Researcher: The target is acetolactate synthase from Xanthocytophaga, possibly just one domain of it.
Target sequence: METQHTFSLIYARKPGILIRVALVLERRGYTIESMNTSPYDSNPDFWEMMLTTEGDPAKLEQVTRQLAKLIDVFAVQVLREVYC
Starting nanobody, numbered straight along the chain: QVQLVESGGGLVQAGGSLRLSCAASGRTFSIKLMGWFRQAPGKEREIVGAIDSLDGDTYYADSVRGRVTISRDYAQNTVYLQMNSLKPEDTAVYYCAASNYLSRHLPYIHYFIDYWGQGTQVTVSS

A model of the two together, with the target as the first chain:
Amino acid sequence: METQHTFSLIYARKPGILIRVALVLERRGYTIESMNTSPYDSNPDFWEMMLTTEGDPAKLEQVTRQLAKLIDVFAVQVLREVYC
Amino acid sequence: QVQLVESGGGLVQAGGSLRLSCAASGRTFSIKLMGWFRQAPGKEREIVGAIDSLDGDTYYADSVRGRVTISRDYAQNTVYLQMNSLKPEDTAVYYCAASNYLSRHLPYIHYFIDYWGQGTQVTVSS
């Protein structure tokens, strides 16, 4: 059963980061429904990527850990889950 | 929303040991990281170490490597800092910290702390 998961990633805008994030998600069967990026807070080096996804909640912890391991990702938060 | 309460601080002789405790209460289900910072007089607050709540990985600052251990109980509401072989340089106020973010980058972790404890004094006499 798949549910909606929203991630906030704080990251450095380096070449290839978008592709690497997408790979983590797609390898675990997570479908990206939307991706929005913007500057984060007052730190000019921090950018926020808001990802709305759909995927198996049993894999949520693994996905979160793998996103946090990406070299250019400073922090990951799961903001909400929607379950039907 | 989350309250962090430290205990276990005090005066200890150099070479001794001390264990700090941090009890978390409130809306703790979203916490992804807990850890310990310290601030010596006249210095900036620095990370001592952290433990993530997903797989229990621990991270330690070089200044304390090999002398401290961070652990948690099964409830994941209490985190401990075991400090051994204490030195006068370890004298500081120690703060429990928690975050809804999972972060593995020691230089940046302090930017993502959502909750701080009140601090507990550790004094190491020579």
Every structure and every binding effect discussed here is calculated; none has been measured.

Researcher: The first variant is Ser103Asn/Tyr111Trp, with both edits in the binder's CDR3. How does it fare?

Modeller: It comes out far behind in the prediction, so the starting design remains the working design. There, Ser103 hydrogen-bonds to the backbone of the target's Phe74 and rests against Ala75, while Tyr111 covers Phe46. With both edits in place the model no longer settles on a trustworthy placement, so no new contacts can be read. A larger polar side chain beside Ala75 may be part of the problem, but the pair doesn't separate the two edits.

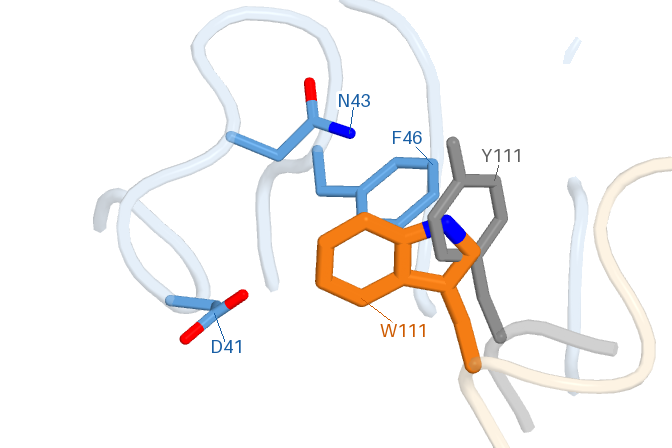
Tyr111Trp near the target's Asp41, Asn43 and Phe46, with the old side chain gray, the new one orange and the target's residues blue. Dashes in these pictures mark polar contacts in a single prediction; the text goes by what most predictions agree on, which may be fewer bonds.

Researcher: What about Tyr101Ala/Arg104Asp, also in CDR3?

Modeller: Predicted binding is reduced, and the edits are dropped. Tyr101 lies across the target's strand residues Ile10, Ala75, Val76 and Gln77, and hydrogen-bonds to Gln77. Ala101 keeps only Gln77. Asp104 makes just fleeting contact with Ala68 and Lys69, the helix residues that Arg104 covers. The binder's His105 picks up a hydrogen bond to the backbone of Ile71, which evidently doesn't make up the difference. The likely reason is size: alanine is too small to replace the tyrosine ring.

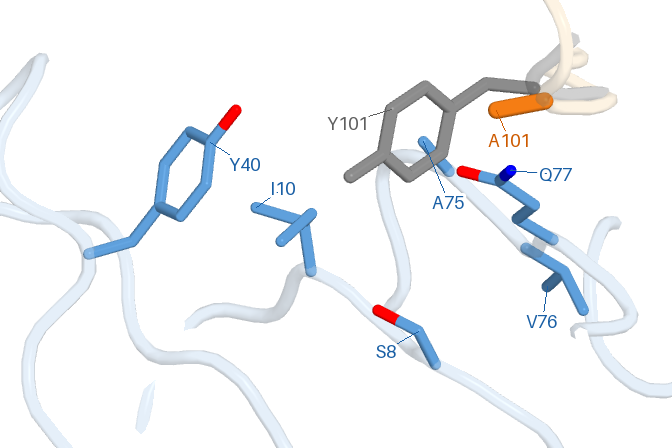
Tyr101Ala beside the target's Ser8, Ile10, Tyr40, Ala75, Val76 and Gln77.

Researcher: And Tyr101Gly/Arg104Gln, at the same two positions?

Modeller: This variant is expected to be a much weaker binder, and the working design stays as it is. Gly101 has no side chain to lay on the strands and only brushes Val76 and Gln77. Gln104 loses Ala68 and has just a faint touch on Lys69. The binder's Phe112 also lets go of Phe46. Losing the whole ring at 101 probably matters, though Arg104Gln may contribute.

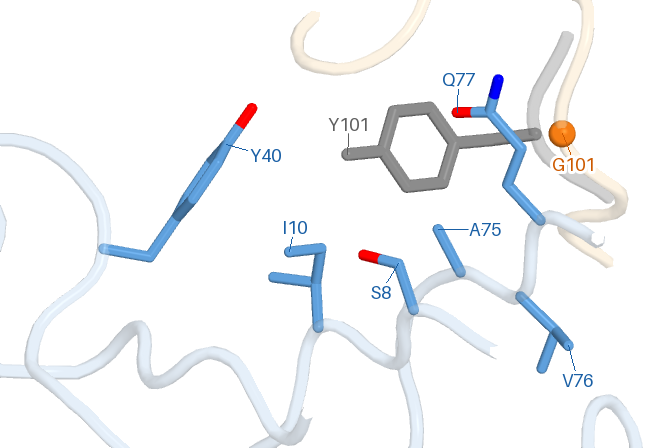
Tyr101Gly beside the target's Ser8, Ile10, Tyr40, Ala75, Val76 and Gln77.

Researcher: Next is Leu54Lys/Leu102Thr, one edit in CDR2 and one in CDR3.

Modeller: It comes out behind in the prediction and isn't kept. Leu54 sits against the target's helix residues Glu61, Thr64 and Arg65; Lys54 holds on to Glu61 alone. Leu102 packs against Thr64 and Ala68, and its backbone hydrogen-bonds to the backbone of Val76. Thr102 keeps the backbone bond and Ala68 but loses Thr64, and the neighbouring Arg104 loses Ala68. Both edits swap a greasy side chain for a polar or charged one, which probably suits this packed surface less well.

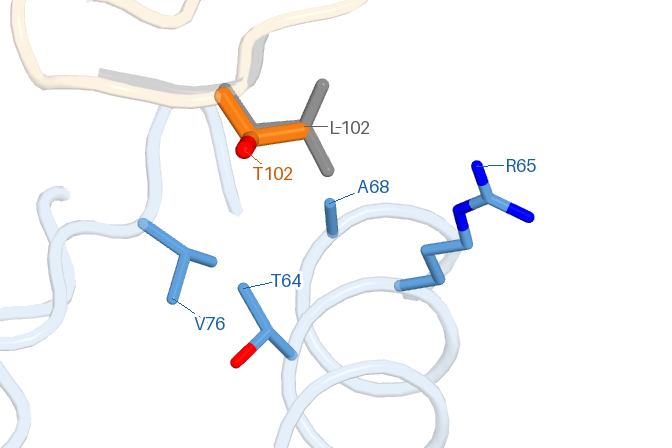
Leu102Thr beside the target's Thr64, Arg65, Ala68 and Val76.

Researcher: Could aliphatic side chains replace two CDR3 aromatics, as in Tyr101Ile/Phe112Met?

Modeller: Predicted binding is greatly reduced, and neither edit is carried forward. In the working design Phe112 is a hub, touching the target's Ile10, Tyr40, Phe46, Phe74 and Ala75, while Tyr101 covers the adjoining strand surface. The variant gives no pose firm enough to interpret. The inference is that flat aromatic rings suit this surface better than aliphatic chains, although the prediction can't say which replacement does more harm.

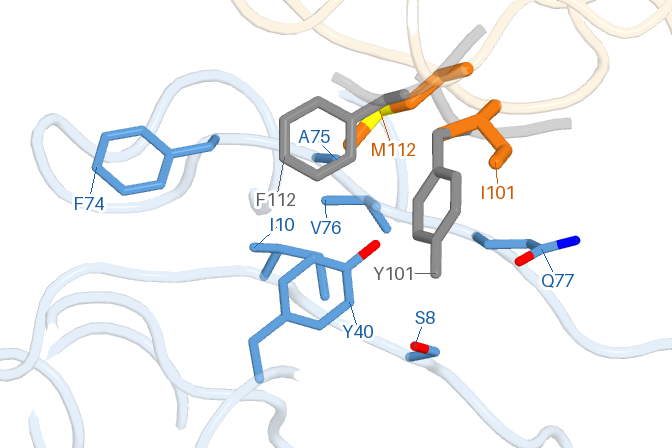
Tyr101Ile/Phe112Met beside the target's Ser8, Ile10, Tyr40, Phe74, Ala75, Val76 and Gln77.

Researcher: Then Asp55Ile/Phe112Lys, in CDR2 and CDR3?

Modeller: That one also falls far behind in the prediction, leaving the working design unchanged. Asp55 forms a salt bridge with the target's Arg65, and isoleucine has no charge with which to do so. Lys112 would put a positive charge where Phe112 meets a largely nonpolar patch. Either change could hurt, but the interface isn't modelled reliably enough to apportion the loss.

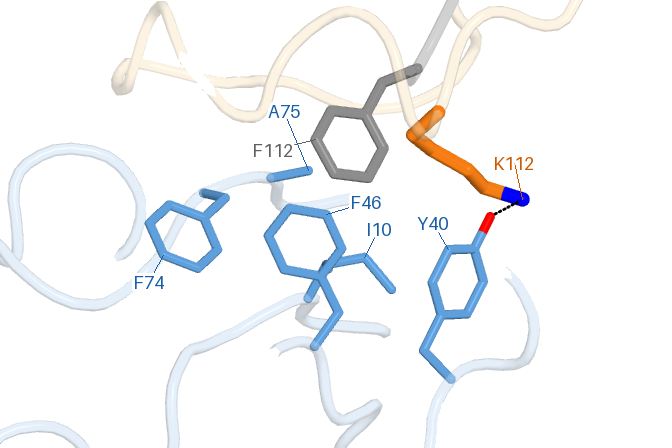
Phe112Lys beside the target's Ile10, Tyr40, Phe46, Phe74 and Ala75.

Researcher: What does Tyr101Phe/His110Pro do, again within CDR3?

Modeller: It comes out ahead in the prediction, and both edits enter the working design. Phe101 still covers Ile10, Ala75, Val76 and Gln77, but the hydrogen bond to Gln77 is gone. Position 110 has no steady contact with the target before or after. It may be that the ring's packing counts for more than that hydrogen bond, but His110Pro could also contribute in a way the contacts don't show.

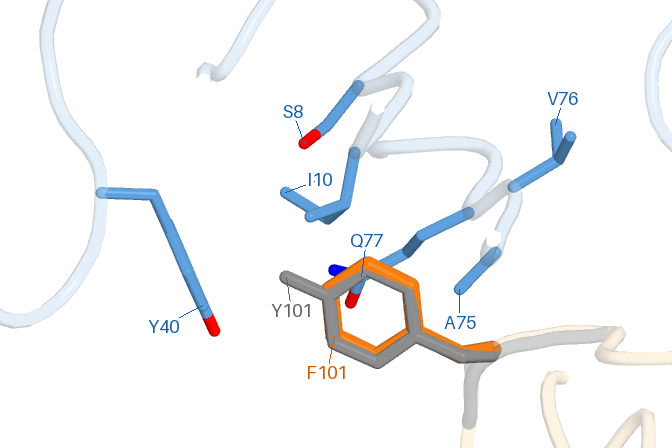
Tyr101Phe beside the target's Ser8, Ile10, Tyr40, Ala75, Val76 and Gln77.

Researcher: With Phe101 and Pro110 in place, how does Asp55Ser/Asn100Ser do?

Modeller: This is expected to be a weaker binder, so both edits are left out. Ser55 has no charge to pair with Arg65 and hardly reaches it. At the start of CDR3, Ser100 still packs against the target's Gln77 and gains a hydrogen bond to it. The lost charge pair at 55 is the likelier cause, but the edits are not tested apart.

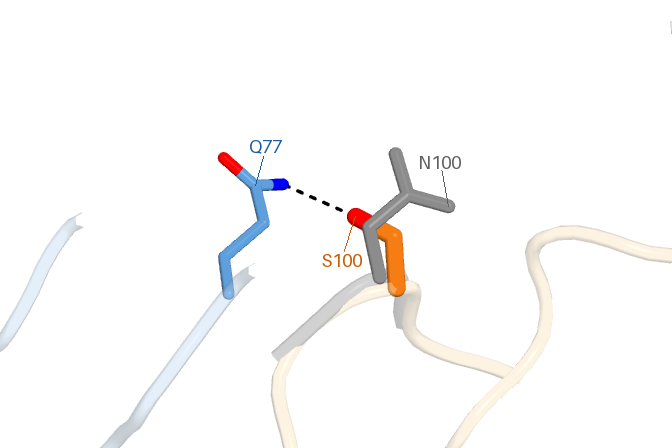
Asn100Ser beside the target's Gln77.

Researcher: And Ser103Val/Pro107Glu, both in CDR3?

Modeller: Predicted binding is improved, and both edits join the working design. Val103 still packs against Ala75, though it can't make the serine's hydrogen bond to the backbone of Phe74. His105 also loses its hydrogen bond to the backbone of Val73 and its packing on Phe74. Position 107 has no steady target contact with either residue. A nonpolar side chain plausibly suits Ala75, but on the whole the contacts get fewer and don't explain the gain.

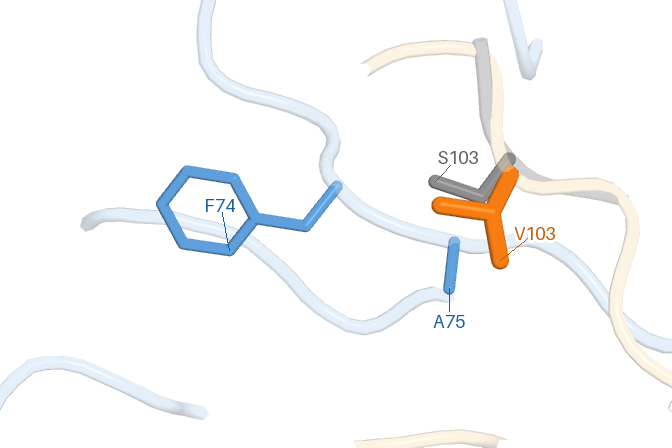
Ser103Val beside the target's Phe74 and Ala75.

Researcher: The working design now has Phe101, Val103, Glu107 and Pro110. What happens with Asp57Glu/Tyr111His?

Modeller: It comes out behind in the prediction and is set aside. In CDR2, residue 57 makes no steady contact with the target as Asp or as Glu. His111, in CDR3, still packs on Phe46, though its ring is smaller and more polar than tyrosine's, which may weaken that contact. The salt bridge between the binder's Asp55 and the target's Arg65 also disappears. Which edit is responsible stays open.

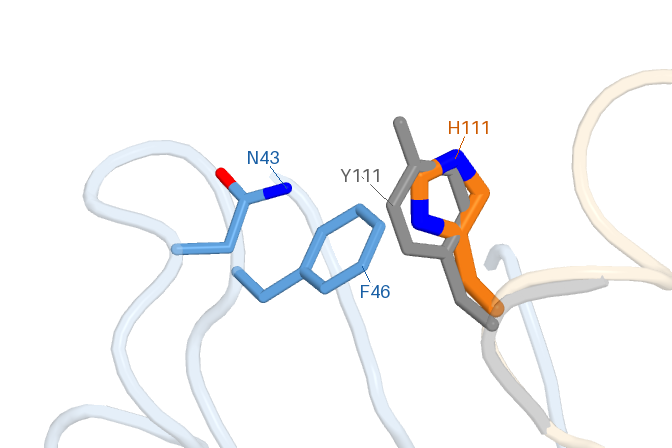
Tyr111His beside the target's Asn43 and Phe46.

Researcher: Does Phe29Asp/Arg104His, in CDR1 and CDR3, change anything?

Modeller: Predicted binding is essentially unchanged, so the working design keeps Phe29 and Arg104. Phe29 only grazes the target's Arg80, and Asp29 has no steady contact at all. His104 packs on Ala68 and Lys69 just as arginine does. That preserved packing fits the flat result, and suggests that arginine's full charge isn't essential here.

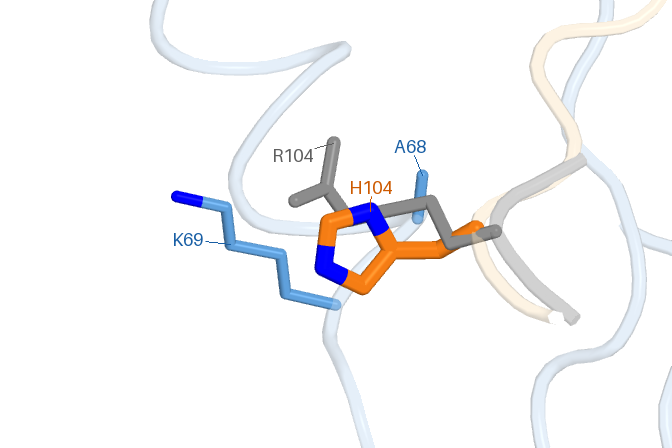
Arg104His beside the target's Ala68 and Lys69.

Researcher: Now Asp52Ser/His105Leu, in CDR2 and CDR3.

Modeller: The prediction puts this variant level with the working design, which is kept. Neither position has a steady contact with the target before or after. Even so, the salt bridge from Asp55 to Arg65 drops out of the model. Since the outcome barely moves, that bridge may be worth less than it looks, unless something else in the variant offsets its loss.

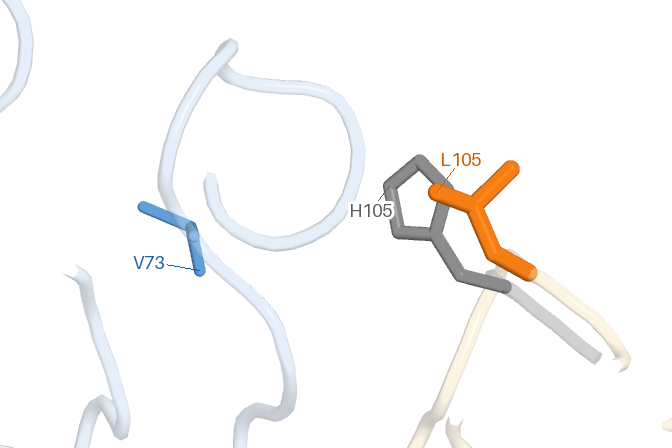
His105Leu near the target's Val73.

Researcher: What if Leu54 is trimmed and the tyrosine returns, as Leu54Val/Phe101Tyr?

Modeller: Predicted binding is reduced, and the working design retains Leu54 and Phe101. Val54 keeps Glu61 and Arg65 but no longer packs on Thr64, in line with its shorter side chain. Tyr101 regains the hydrogen bond to Gln77 and keeps all of phenylalanine's packing, yet the pair still loses ground. So the restored bond doesn't rescue this variant, though the result can't be pinned on either edit.

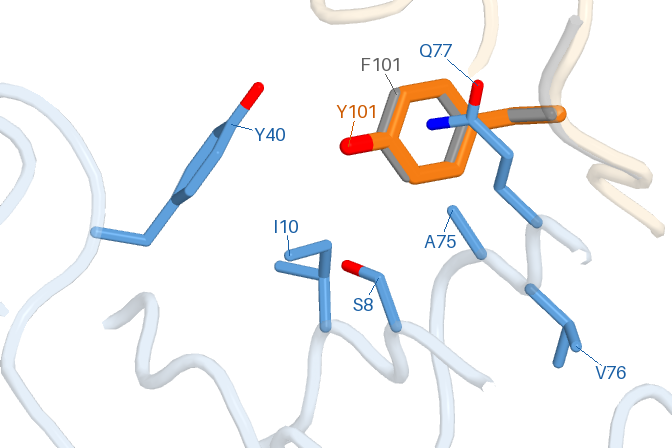
Phe101Tyr beside the target's Ser8, Ile10, Tyr40, Ala75, Val76 and Gln77.

Researcher: And Leu102Ala/Tyr108Lys, both in CDR3?

Modeller: It is expected to be a weaker binder and isn't adopted. Ala102 keeps the backbone-to-backbone hydrogen bond with Val76, but its small side chain no longer packs on Thr64 or Ala68. Lys108 still lies against the target's Phe46 and Phe74, as tyrosine does, while Leu54 loses Glu61. The missing bulk at 102 is a reasonable explanation, but swapping an aromatic for a charge at 108 could matter too.

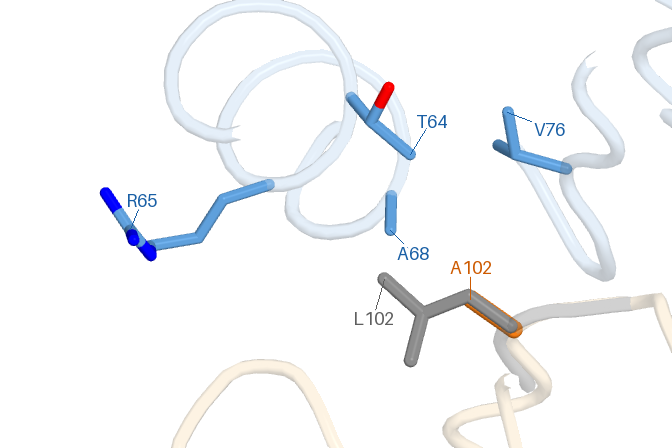
Leu102Ala beside the target's Thr64, Arg65, Ala68 and Val76.

Researcher: Would a bigger ring help at 112, in Leu54Pro/Phe112Trp?

Modeller: This variant lands far behind in the prediction, so Leu54 and Phe112 both stay. Its modelled interface is too uncertain to read contacts from. Tryptophan is aromatic but larger than phenylalanine, and may not fit among Ile10, Tyr40, Phe46, Phe74 and Ala75. Proline at 54 is just as open to suspicion, since it is rigid and can alter the shape of the CDR2 loop.

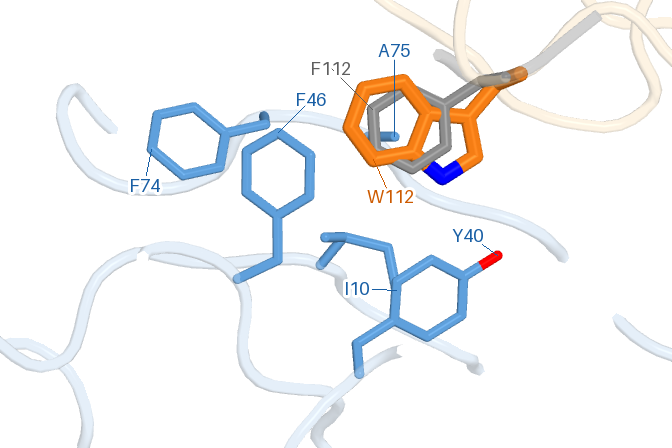
Phe112Trp beside the target's Ile10, Tyr40, Phe46, Phe74 and Ala75.

Researcher: How about Phe101His/Val103Arg, two edits close together in CDR3?

Modeller: Predicted binding drops sharply, and the working design is untouched. Phe101 and Val103 both rest on the strand surface, and they share Ala75. The edits bring in a more polar ring and a long charged chain, a plausible mismatch for that nonpolar ground. No dependable pose comes out, so the share of each is unknown.

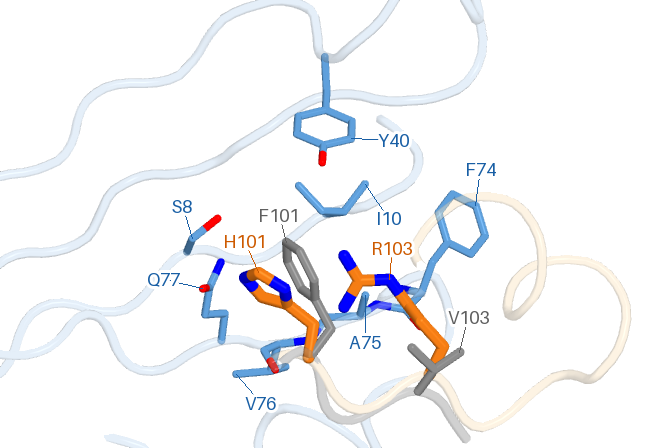
Phe101His/Val103Arg, laid onto the earlier design's pose, beside the target's Ser8, Ile10, Tyr40, Phe74, Ala75, Val76 and Gln77.

Researcher: And Arg27His/Arg104Tyr, in CDR1 and CDR3?

Modeller: Predicted binding is about the same, so neither edit is taken up. Arg27 sits close to the target's Arg80, two like charges; His27 has no steady contact, and removing that repulsion brings no visible benefit. Tyr104 keeps Ala68 and Lys69 and adds Arg65, while Leu54 loses Thr64. The gained and lost contacts may roughly cancel.

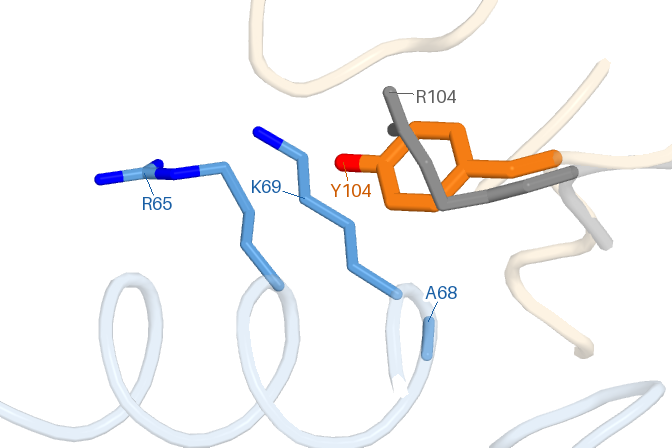
Arg104Tyr beside the target's Arg65, Ala68 and Lys69.

Researcher: Which design stands at the end?

Modeller: The best is the working design carrying Tyr101Phe, Ser103Val, Pro107Glu and His110Pro. It comes out ahead of the starting nanobody in the prediction, with a confidently modelled interface.
Final sequence: QVQLVESGGGLVQAGGSLRLSCAASGRTFSIKLMGWFRQAPGKEREIVGAIDSLDGDTYYADSVRGRVTISRDYAQNTVYLQMNSLKPEDTAVYYCAASNFLVRHLEYIPYFIDYWGQGTQVTVSS

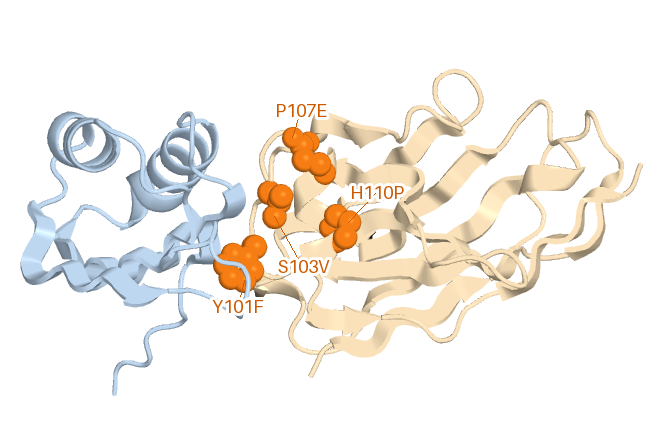
The whole complex, target pale blue and binder pale orange, with the side chains that differ from the start as orange spheres.

Researcher: So what does this target want from a binder?

Modeller: The predictions favor a greasy, aromatic CDR3 laid over the target's strands and the nearby Phe46. Position 112 wants phenylalanine: methionine, lysine and tryptophan all sit in variants that fall far behind. Position 101 wants a flat ring with little polarity. Phenylalanine does best, tyrosine is workable, and alanine, glycine, isoleucine and histidine all appear in losing variants. At 103, compact, nonpolar valine is favored beside Ala75, while asparagine and arginine go with large losses.

Against the helix, leucine is the favored choice at both 54 and 102; every replacement tried there, whether smaller, polar or rigid, belongs to a variant that loses ground. Tyrosine looks worth keeping at 108 and 111, on thinner evidence. Asp55 suits Arg65 by charge, and replacing it accompanies losses, yet the salt bridge can vanish from the model without a change in outcome. Position 104 is more forgiving: arginine, histidine and tyrosine all pack on Ala68 and Lys69 and score alike, whereas aspartate and glutamine lose that grip in variants that also shrink residue 101.

What to avoid, then, is charge or lost bulk in the greasy centre, and chasing a hydrogen bond at the expense of packing. Every variant here changes two positions at once, so these are leanings rather than proofs, and the parts played by Glu107 and Pro110, which touch nothing steadily, remain unexplained.